User: What surface does this antibody Fv cover on its target, an NFACT RNA-binding domain-containing protein from Candidatus Protochlamydia amoebophila?

Target: MSSSKSCRTITKKQLPYREFLSSTNTKIWVGKNDKGNDWMTFALAKGSDWWLHTQDVPGSHIVIRTKKGQDPDEETLADAMQLALYNSKAKVRQEAEICMTQRKYLSRMGKNQLGKVQISKHRSVWIRFDLERYQAILKRQKLTNN

Starting Fv: VH: QVQLVQSGAEVKKPGSSVKVSCKASGGSLSNNVVSWVRQAPGQGLEWMGWIIFRNGKTNYAQKFQGRVIITADESSNTAYMELNSLKSEDTAVYYCAKSGPFFKTSRSITGFLEMSIWGQGTMVTVSS VL: DIVLTQTPLSLPVSLGDQASISCRSSQSLLDSDGDTWLHWYLQKPGQSPKLLIYKVSNRKSGVPDRFSGSGSGTDFTLKISRVEAEDLGVYFCSQNGKSNRFTFGAGTKLELK

The two are predicted to dock like this:
């Protein structure tokens, strides 16, 4: 692969994440794989962005793109938690504990552990899958991709 | 979008009980807290209590402790508020409101408890 | 329980005026995680209350930017930069601070002079 990383043009297919919109038009990113999770979380996300992941279960990193000086609203958090659950190994159980924090409280575990993080401060919420909410997220994504 | 639809207006006699329902559509309440708030005619808002929908845990305002029972039925996506031993001063509009998500923290339960979505209200009139 | 004191209780205005409503808490509303659980609601005549601002300064989606919230600790303010007819009604501050028990201020009626 080319050694010139700074000259790379990123196409939609090459982004490390999929992008969704919350019901209140906030951007939510879902990491595509371990490398994508790491790149999205540590290179692209801002310190004030929110990060979500299933507790003790493999899954995608979820990033909420928050406006500086604002917290995500309830509906955006609810949408992001559904995406975290659906894009995890907990999907089959239709319930999970979701860990969440701001990006600034995360650090990498190490180079040999791409996509794994250390967390200095977090909260957790136990949730169940909400089919109607999830379907609405997908509909919004389809409309924005047209 | 979640919408909360409450049961209809009621006229009750002193000493009786009332049970108001609050049904959600457009999404599950399983991940939410439901609060009950009342407003006497010409008065301000008075919080009565909340319930964590999924596990039935409640928190009641001290004024209503012993008279109010808040319940949830996950299968019907409906919360209920029952107020016993009604008095004329219980005449009010009763609102349900949805909050969440809630967090587990050092305070046990916390989170986004602001009441983001409200029902239309249920008028309860207590008169002889 | 935490007491919220709103001032003024009545605020007569002309359309286009700036309006300012104060809410004072009997205890700090800052939690150990750095969050402040102070919210503002508007109740228009004949309607349910609607959330305007959550956690001091965050506008709910659809709330015009002429509304702003500020404050810390025990002192909070809601401002309307240019009052419009649709802004008339009763404003309530509310908290769900350290005890997870809600209280409301008494309300401030925003009304035309």
């Amino acid at each position: 692969m080319s050694s010139s990383k700074s000259c790379r043009t990123i196409t939609k297919k090459q982004l490390p994440y999929r992008e969704f919109l919350s019901s209140t038009n906030t951007k939510i990113w879902v990491g595509k794989n371990d490398k994508g999770n790491d790149w999205m979380t540590f290179a692209l996300a801002k310190g004030s962005d929110w990060w979500l992941h299933t507790q003790d279960v493999p899954g995608s990193h979820i990033v909420i793109r928050t406006k500086k000086g604002q917290d995500p609203d309830e509906e955006t958090l609810a949408d992001a938690m559904q995406l975290a659950l659906y894009n995890s190994k907990a999907k089959v159980r239709q319930e999970a504990e979701i860990c969440m924090t701001q990006r600034k409280y995360l650090s990498r575990m190490g180079k040999n552990q791409l996509g794994k993080v250390q967390i200095s401060k977090h909260r957790s919420v136990w949730i169940r899958f909400d089919l109607e909410r999830y379907q609405a997220i997908l509909k919004r994504q389809k409309l924005t991709n047209n | 979008q979640v919408q909360l639809v409450q049961s209809g207006a009621e006229v009750k006699k002193p000493g009786s009980s009332v049970k108001v329902s609050c049904k959600a559509s457009g999404g599950s309440l399983s991940n939410n807290v439901v609060s009950w708030v009342r407003q006497a005619p010409g008065q301000g808002l008075e919080w009565m209590g909340w319930i964590i929908f999924r596990n039935g845990k409640t928190n009641y305002a001290q004024k209503f402790q012993g008279r109010v029972i808040i319940t949830a039925d996950e299968s019907s996506n409906t919360a209920y508020m029952e107020l016993n031993s009604l008095k004329s001063e219980d005449t009010a509009v009763y609102y349900c409101a949805k909050s969440g998500p809630f967090f587990k923290t050092s305070r046990s339960i916390t989170g986004f408890l602001e009441m983001s979505i409200w029902g239309q209200g249920t008028m309860v009139t207590v008169s002889s | 329980d935490i007491v919220l004191t709103q001032t003024p209780l009545s605020l007569p205005v002309s359309l286009g005026d700036q309006a300012s409503i104060s809410c004072r808490s009997s205890q700090s509303l800052l939690d150990s995680d750095g969050d402040t659980w102070l919210h503002w609601y508007l109740q228009k005549p004949g309607q349910s209350p609607k959330l305007l601002i959550y956690k001091v300064s965050n506008r709910k989606s659809g709330v015009p930017d002429r509304f702003s919230g500020s404050g810390s600790g025990t002192d909070f303010t809601l401002k309307i930069s240019r009052v419009e007819a649709e802004d008339l009604g009763v404003y309530f501050c509310s908290q769900n601070g350290k005890s997870n028990r809600f209280t409301f201020g008494a309300g401030t009626k925003l009304e035309l002079k």

Reply: It covers the strand from R123 to R128, a neighboring helix bearing E74, L77 and M81, and the loop around D71. Every structure and outcome here is a prediction, with no measurement behind it. HC and LC mark the antibody's heavy and light chains, each numbered sequentially; unprefixed residues are the target's. Each variant is compared with the reference, the best design so far.

User: HC N31 touches I127 and hydrogen-bonds to the R128 backbone, HC P101 rests on M81 and V125, and HC K104 pairs backbones with S124. What about HC N31W + P101L + K104V?

Reply: The calculation strongly disfavors it and finds no reliable binding geometry. Added bulk or the loss of proline's rigidity could be responsible, but the replacements cannot be separated.

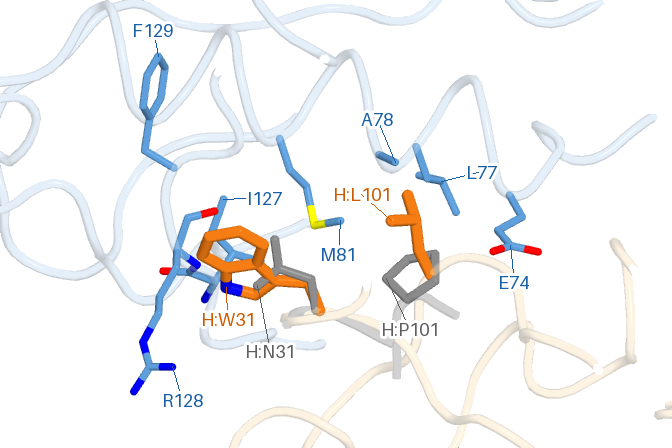
HC N31W and P101L, overlaid on the earlier pose near M81, I127 and R128, with old side chains gray, new ones orange and target residues blue. Dashes in these pictures mark polar contacts in a single prediction; the text follows the consensus of the predictions, so the two can differ.

User: And HC R54K + LC G34A? The arginine lies against W126 and R128 and hydrogen-bonds to the W126 backbone; the glycine has no lasting contact.

Reply: This pair is also heavily disfavored. Lysine keeps the packing but loses the hydrogen bond and brings its charge close to R128, while alanine grazes K121. Repulsion is plausible, as is strain in a loop that may need glycine.

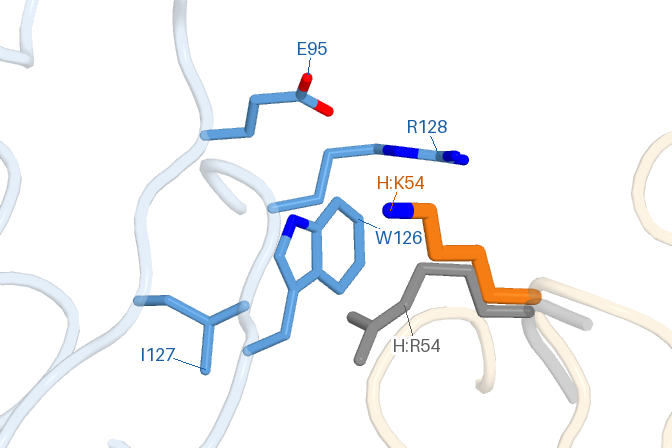
HC R54K beside W126, I127 and R128.

User: The backbones of HC S28 and HC G100 hydrogen-bond to D130 and E74, respectively. How does HC S28K + G100K fare?

Reply: It is strongly disfavored, and no dependable pose emerges. Despite the acidic neighbors, there may be no room for lysine where glycine sits against the helix, though either replacement could be at fault.

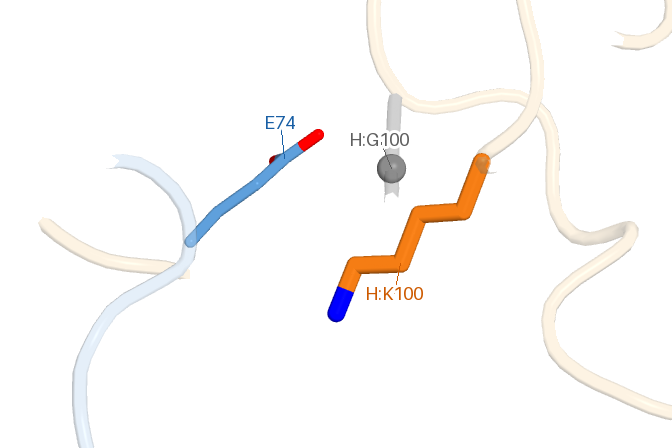
HC G100K near target E74.

User: HC F103 sits against M100, R123 and V125. What does HC F103L do?

Reply: The calculation favors it, making it the reference. Leucine touches the same residues, so the contacts alone don't explain the gain; its smaller, branched shape may fit this largely nonpolar patch more easily.

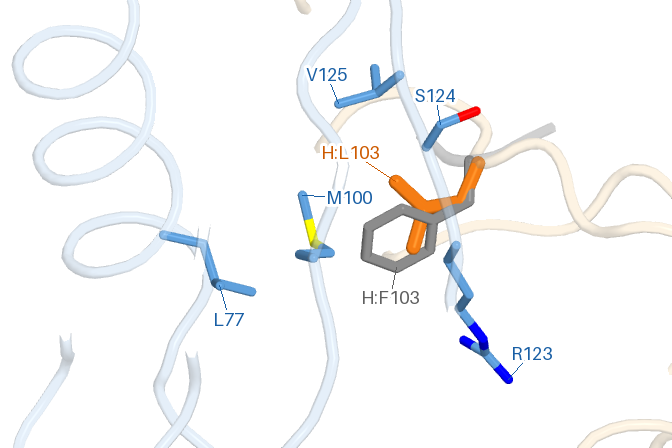
HC F103L among M100, R123 and V125.

User: What about HC R54I + LC W37F? The arginine still contacts W126 and R128, and the tryptophan has no steady partner on the target.

Reply: The calculation has no real preference, so the reference stays. Isoleucine lies across W126, I127 and R128, with a hydrogen bond from its backbone to R128, and the phenylalanine stays off the target. Losses elsewhere, including a salt bridge from HC K104 to E97, may offset this.

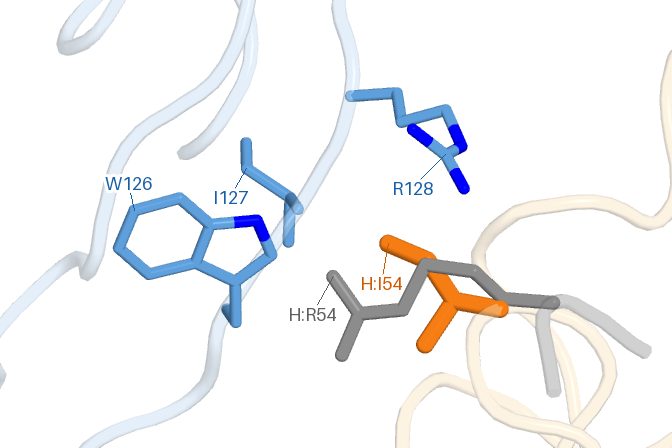
HC R54I alongside W126, I127 and R128.

User: Suppose that arginine's replacement is paired differently, as HC R54I + LC G97S, where the glycine makes no stable contact?

Reply: Again the result is about level. Isoleucine covers the same stretch, and serine finds no partner. Nonpolar packing apparently can stand in for arginine's hydrogen bond.

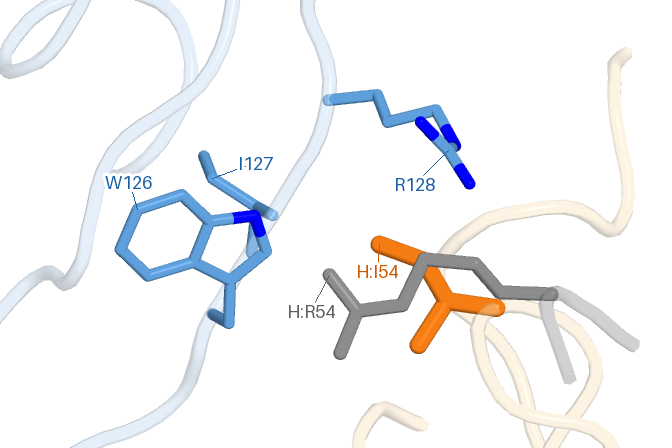
HC R54I with W126, I127 and R128.

User: HC F102 only brushes S124 and V125, while HC R107 and LC W37 lack steady contacts. What happens with HC F102L + HC R107S + LC W37F?

Reply: This variant is favored, and the reference takes all three replacements. The contacts are essentially unchanged and offer no explanation. An effect on the shape of the long HC CDR3 loop is possible.

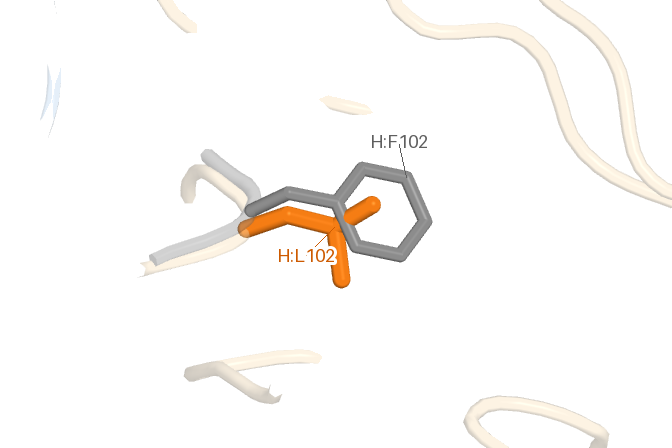
HC F102L, with no target residue close enough to be drawn.

User: Now HC L102 skims S124 and V125, HC L103 meets M100, R123 and V125, and HC S106 grazes H122. How about HC L102Y + L103F + S106P?

Reply: It is disfavored by the calculation. Tyrosine barely reaches V125 and W126, phenylalanine misses M100, and proline leaves the target. This agrees with the earlier preference for leucine at HC 103, although the other replacements may contribute.

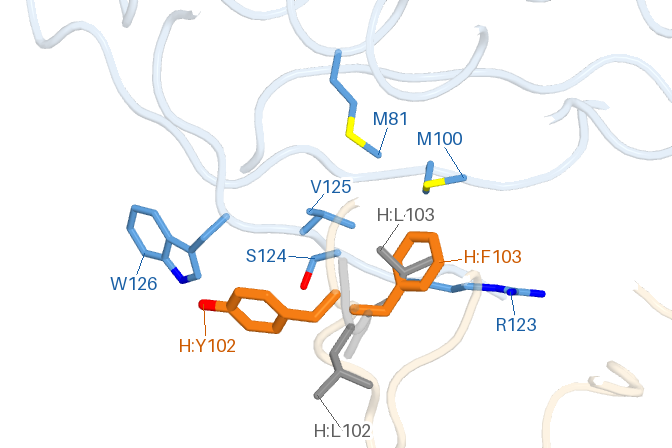
HC L103F and L102Y near M100, R123, V125 and W126.

User: HC T105 leans on R123, and HC R54 still holds W126 and R128. What of HC R54I + T105S?

Reply: The calculation favors the pair, and both carry forward. Isoleucine again spans W126 to R128, and serine stays against R123. LC D31 and LC D33 gain salt bridges to R123, with LC D33 also packing against it. Since the earlier isoleucine variants are level, the smaller serine may help by letting these aspartates approach, but that replacement is never tested alone.

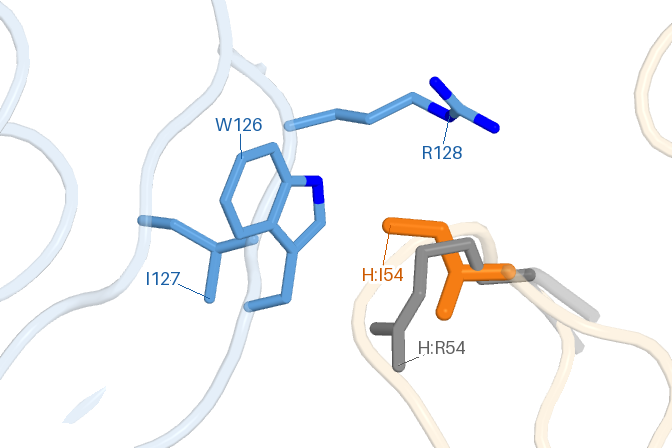
HC R54I next to W126, I127 and R128.

User: With HC S105 resting on R123, what does HC S105Q do?

Reply: That replacement is disfavored. Glutamine still touches R123, but the LC D31 salt bridge and LC D33 packing disappear. The longer side chain probably crowds the acidic cluster around R123.

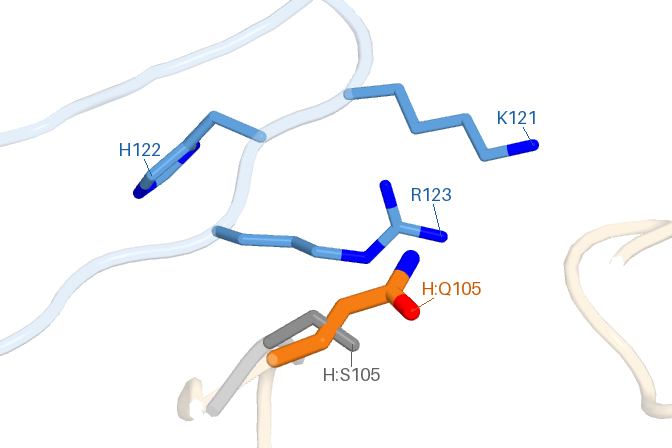
HC S105Q near K121, H122 and R123.

User: HC E114 hardly touches target E74. And HC E114G?

Reply: It is neither favored nor disfavored, and is not kept. Glycine remains marginal to E74. HC L113 gains contact with E74, while HC N32 loses its hydrogen bond there and HC K104 its salt bridge to E97. These shifts may cancel any benefit of removing an acid near another acid.

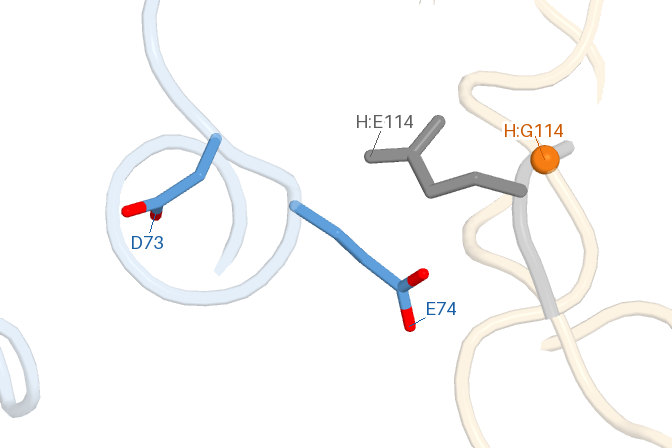
HC E114G near target D73 and E74.

User: HC F112 lies against W50 and L77, and HC L103 against M100, R123 and V125. What comes of HC L103Y + F112V?

Reply: The calculation rates it about even, leaving the reference in place. Tyrosine retains only R123, valine loses touch with the target, and HC I54 slips off W126 and I127. New hydrogen bonds from HC S106 to H122 and HC S28 to D130 may compensate, so a ring at HC 103 is not always costly.

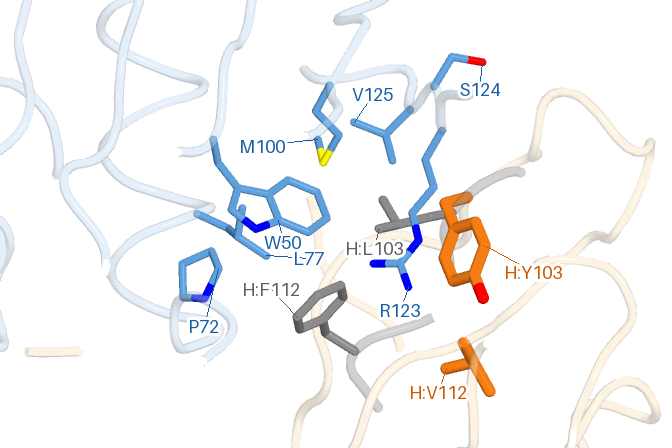
HC L103Y and F112V amid W50, L77, M100, R123 and V125.

User: The HC T110 backbone hydrogen-bonds to R123; HC L113 and LC G97 have no steady contacts. How does HC T110R + HC L113G + LC G97S compare?

Reply: It comes out disfavored. None of the new residues holds the target, and the hydrogen bond is gone. Arginine may be repelled by R123, or glycine may loosen the loop. The serine, present earlier in a level variant, is less suspect.

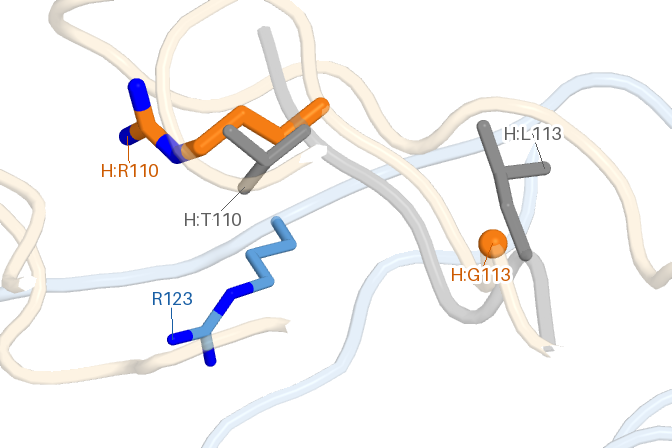
HC T110R and L113G near R123.

User: LC Y54 covers P72 and D73 and hydrogen-bonds to the D71 and D73 backbones. HC S99 just reaches E74, and LC G34 just reaches K121. What about HC S99K + LC G34Y + LC Y54R?

Reply: The calculation disfavors it by a wide margin. Arginine hydrogen-bonds to the D71 and P72 backbones and touches D73, but loses the packing on P72. The other new residues remain peripheral. No new salt bridge forms, and tyrosine's flat ring may suit this loop better. Replacing LC G34 is also a suspect, as it is in the earlier alanine variant.

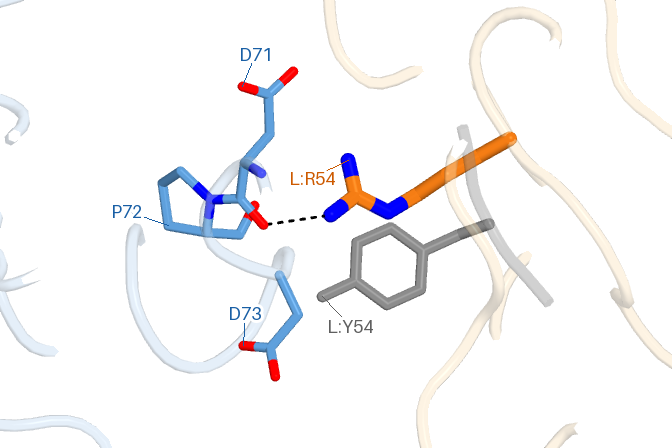
LC Y54R against D71, P72 and D73.

User: HC N31 touches I127 and R128 and hydrogen-bonds to the R128 backbone, while HC L29 and V33 make no lasting contact. And HC L29F + N31Y + V33A?

Reply: That combination is strongly disfavored. Tyrosine lies on M81 and I127 without the hydrogen bond, the other new residues stay off the target, and HC I54 loses W126 and I127. As with tryptophan here, a large ring may disturb the fit, though neither is tested alone.

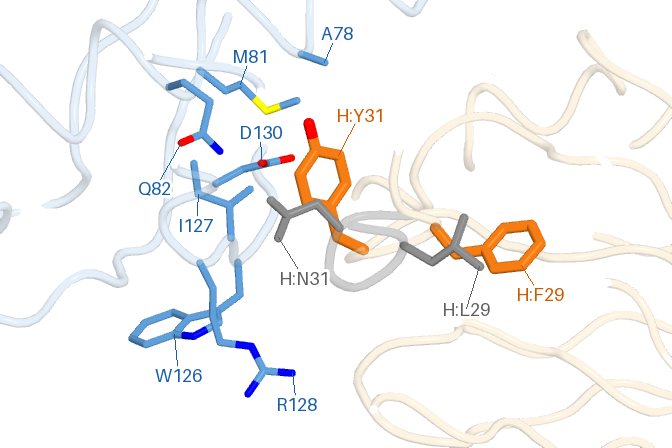
HC N31Y and L29F near M81, I127 and R128.

User: Which design is best overall?

Reply: The reference carrying HC R54I + F102L + F103L + T105S + R107S and LC W37F. It is strongly favored over the start, with a confidently predicted interface.

Its sequence: VH: QVQLVQSGAEVKKPGSSVKVSCKASGGSLSNNVVSWVRQAPGQGLEWMGWIIFINGKTNYAQKFQGRVIITADESSNTAYMELNSLKSEDTAVYYCAKSGPLLKSSSSITGFLEMSIWGQGTMVTVSS VL: DIVLTQTPLSLPVSLGDQASISCRSSQSLLDSDGDTFLHWYLQKPGQSPKLLIYKVSNRKSGVPDRFSGSGSGTDFTLKISRVEAEDLGVYFCSQNGKSNRFTFGAGTKLELK

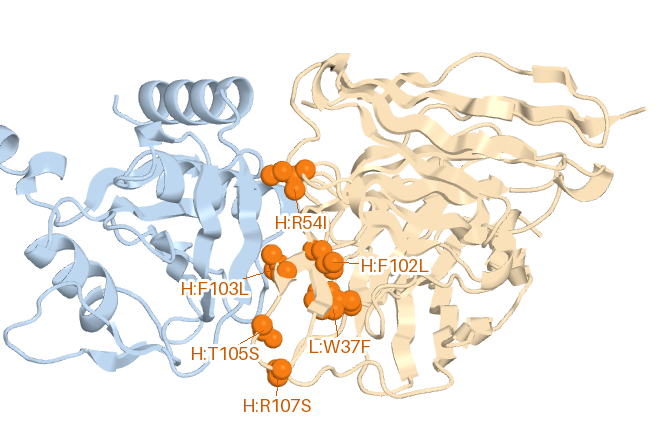
The whole final complex, target pale blue and binder pale orange, with side chains that differ from the start as orange spheres.

User: So what does this target want from a binder?

Reply: The predictions favor moderate nonpolar side chains along the strand: leucine at HC 103 against M100 and V125, and isoleucine as an option at HC 54 over W126 to R128. They favor surrounding R123 with LC D31, D33 and D35, with a small serine at HC 105 and a backbone hydrogen bond from HC T110.

The best model also keeps HC N31 and HC K104 hydrogen-bonded to the strand's backbone, HC P101 on M81 and V125, and LC Y54 on P72. Charges are matched, with HC K98 facing target E74 and E75, HC E74 facing R128, and LC K55 facing D71. The salt bridge to E97 and the ring at HC 112 appear more negotiable.

The predictions argue against glutamine at HC 105. On weaker evidence from combined replacements, they also discourage large rings at HC 31, replacing HC G100 or LC G34, and lysine at HC 54 or arginine at HC 110, where each sits near a target arginine.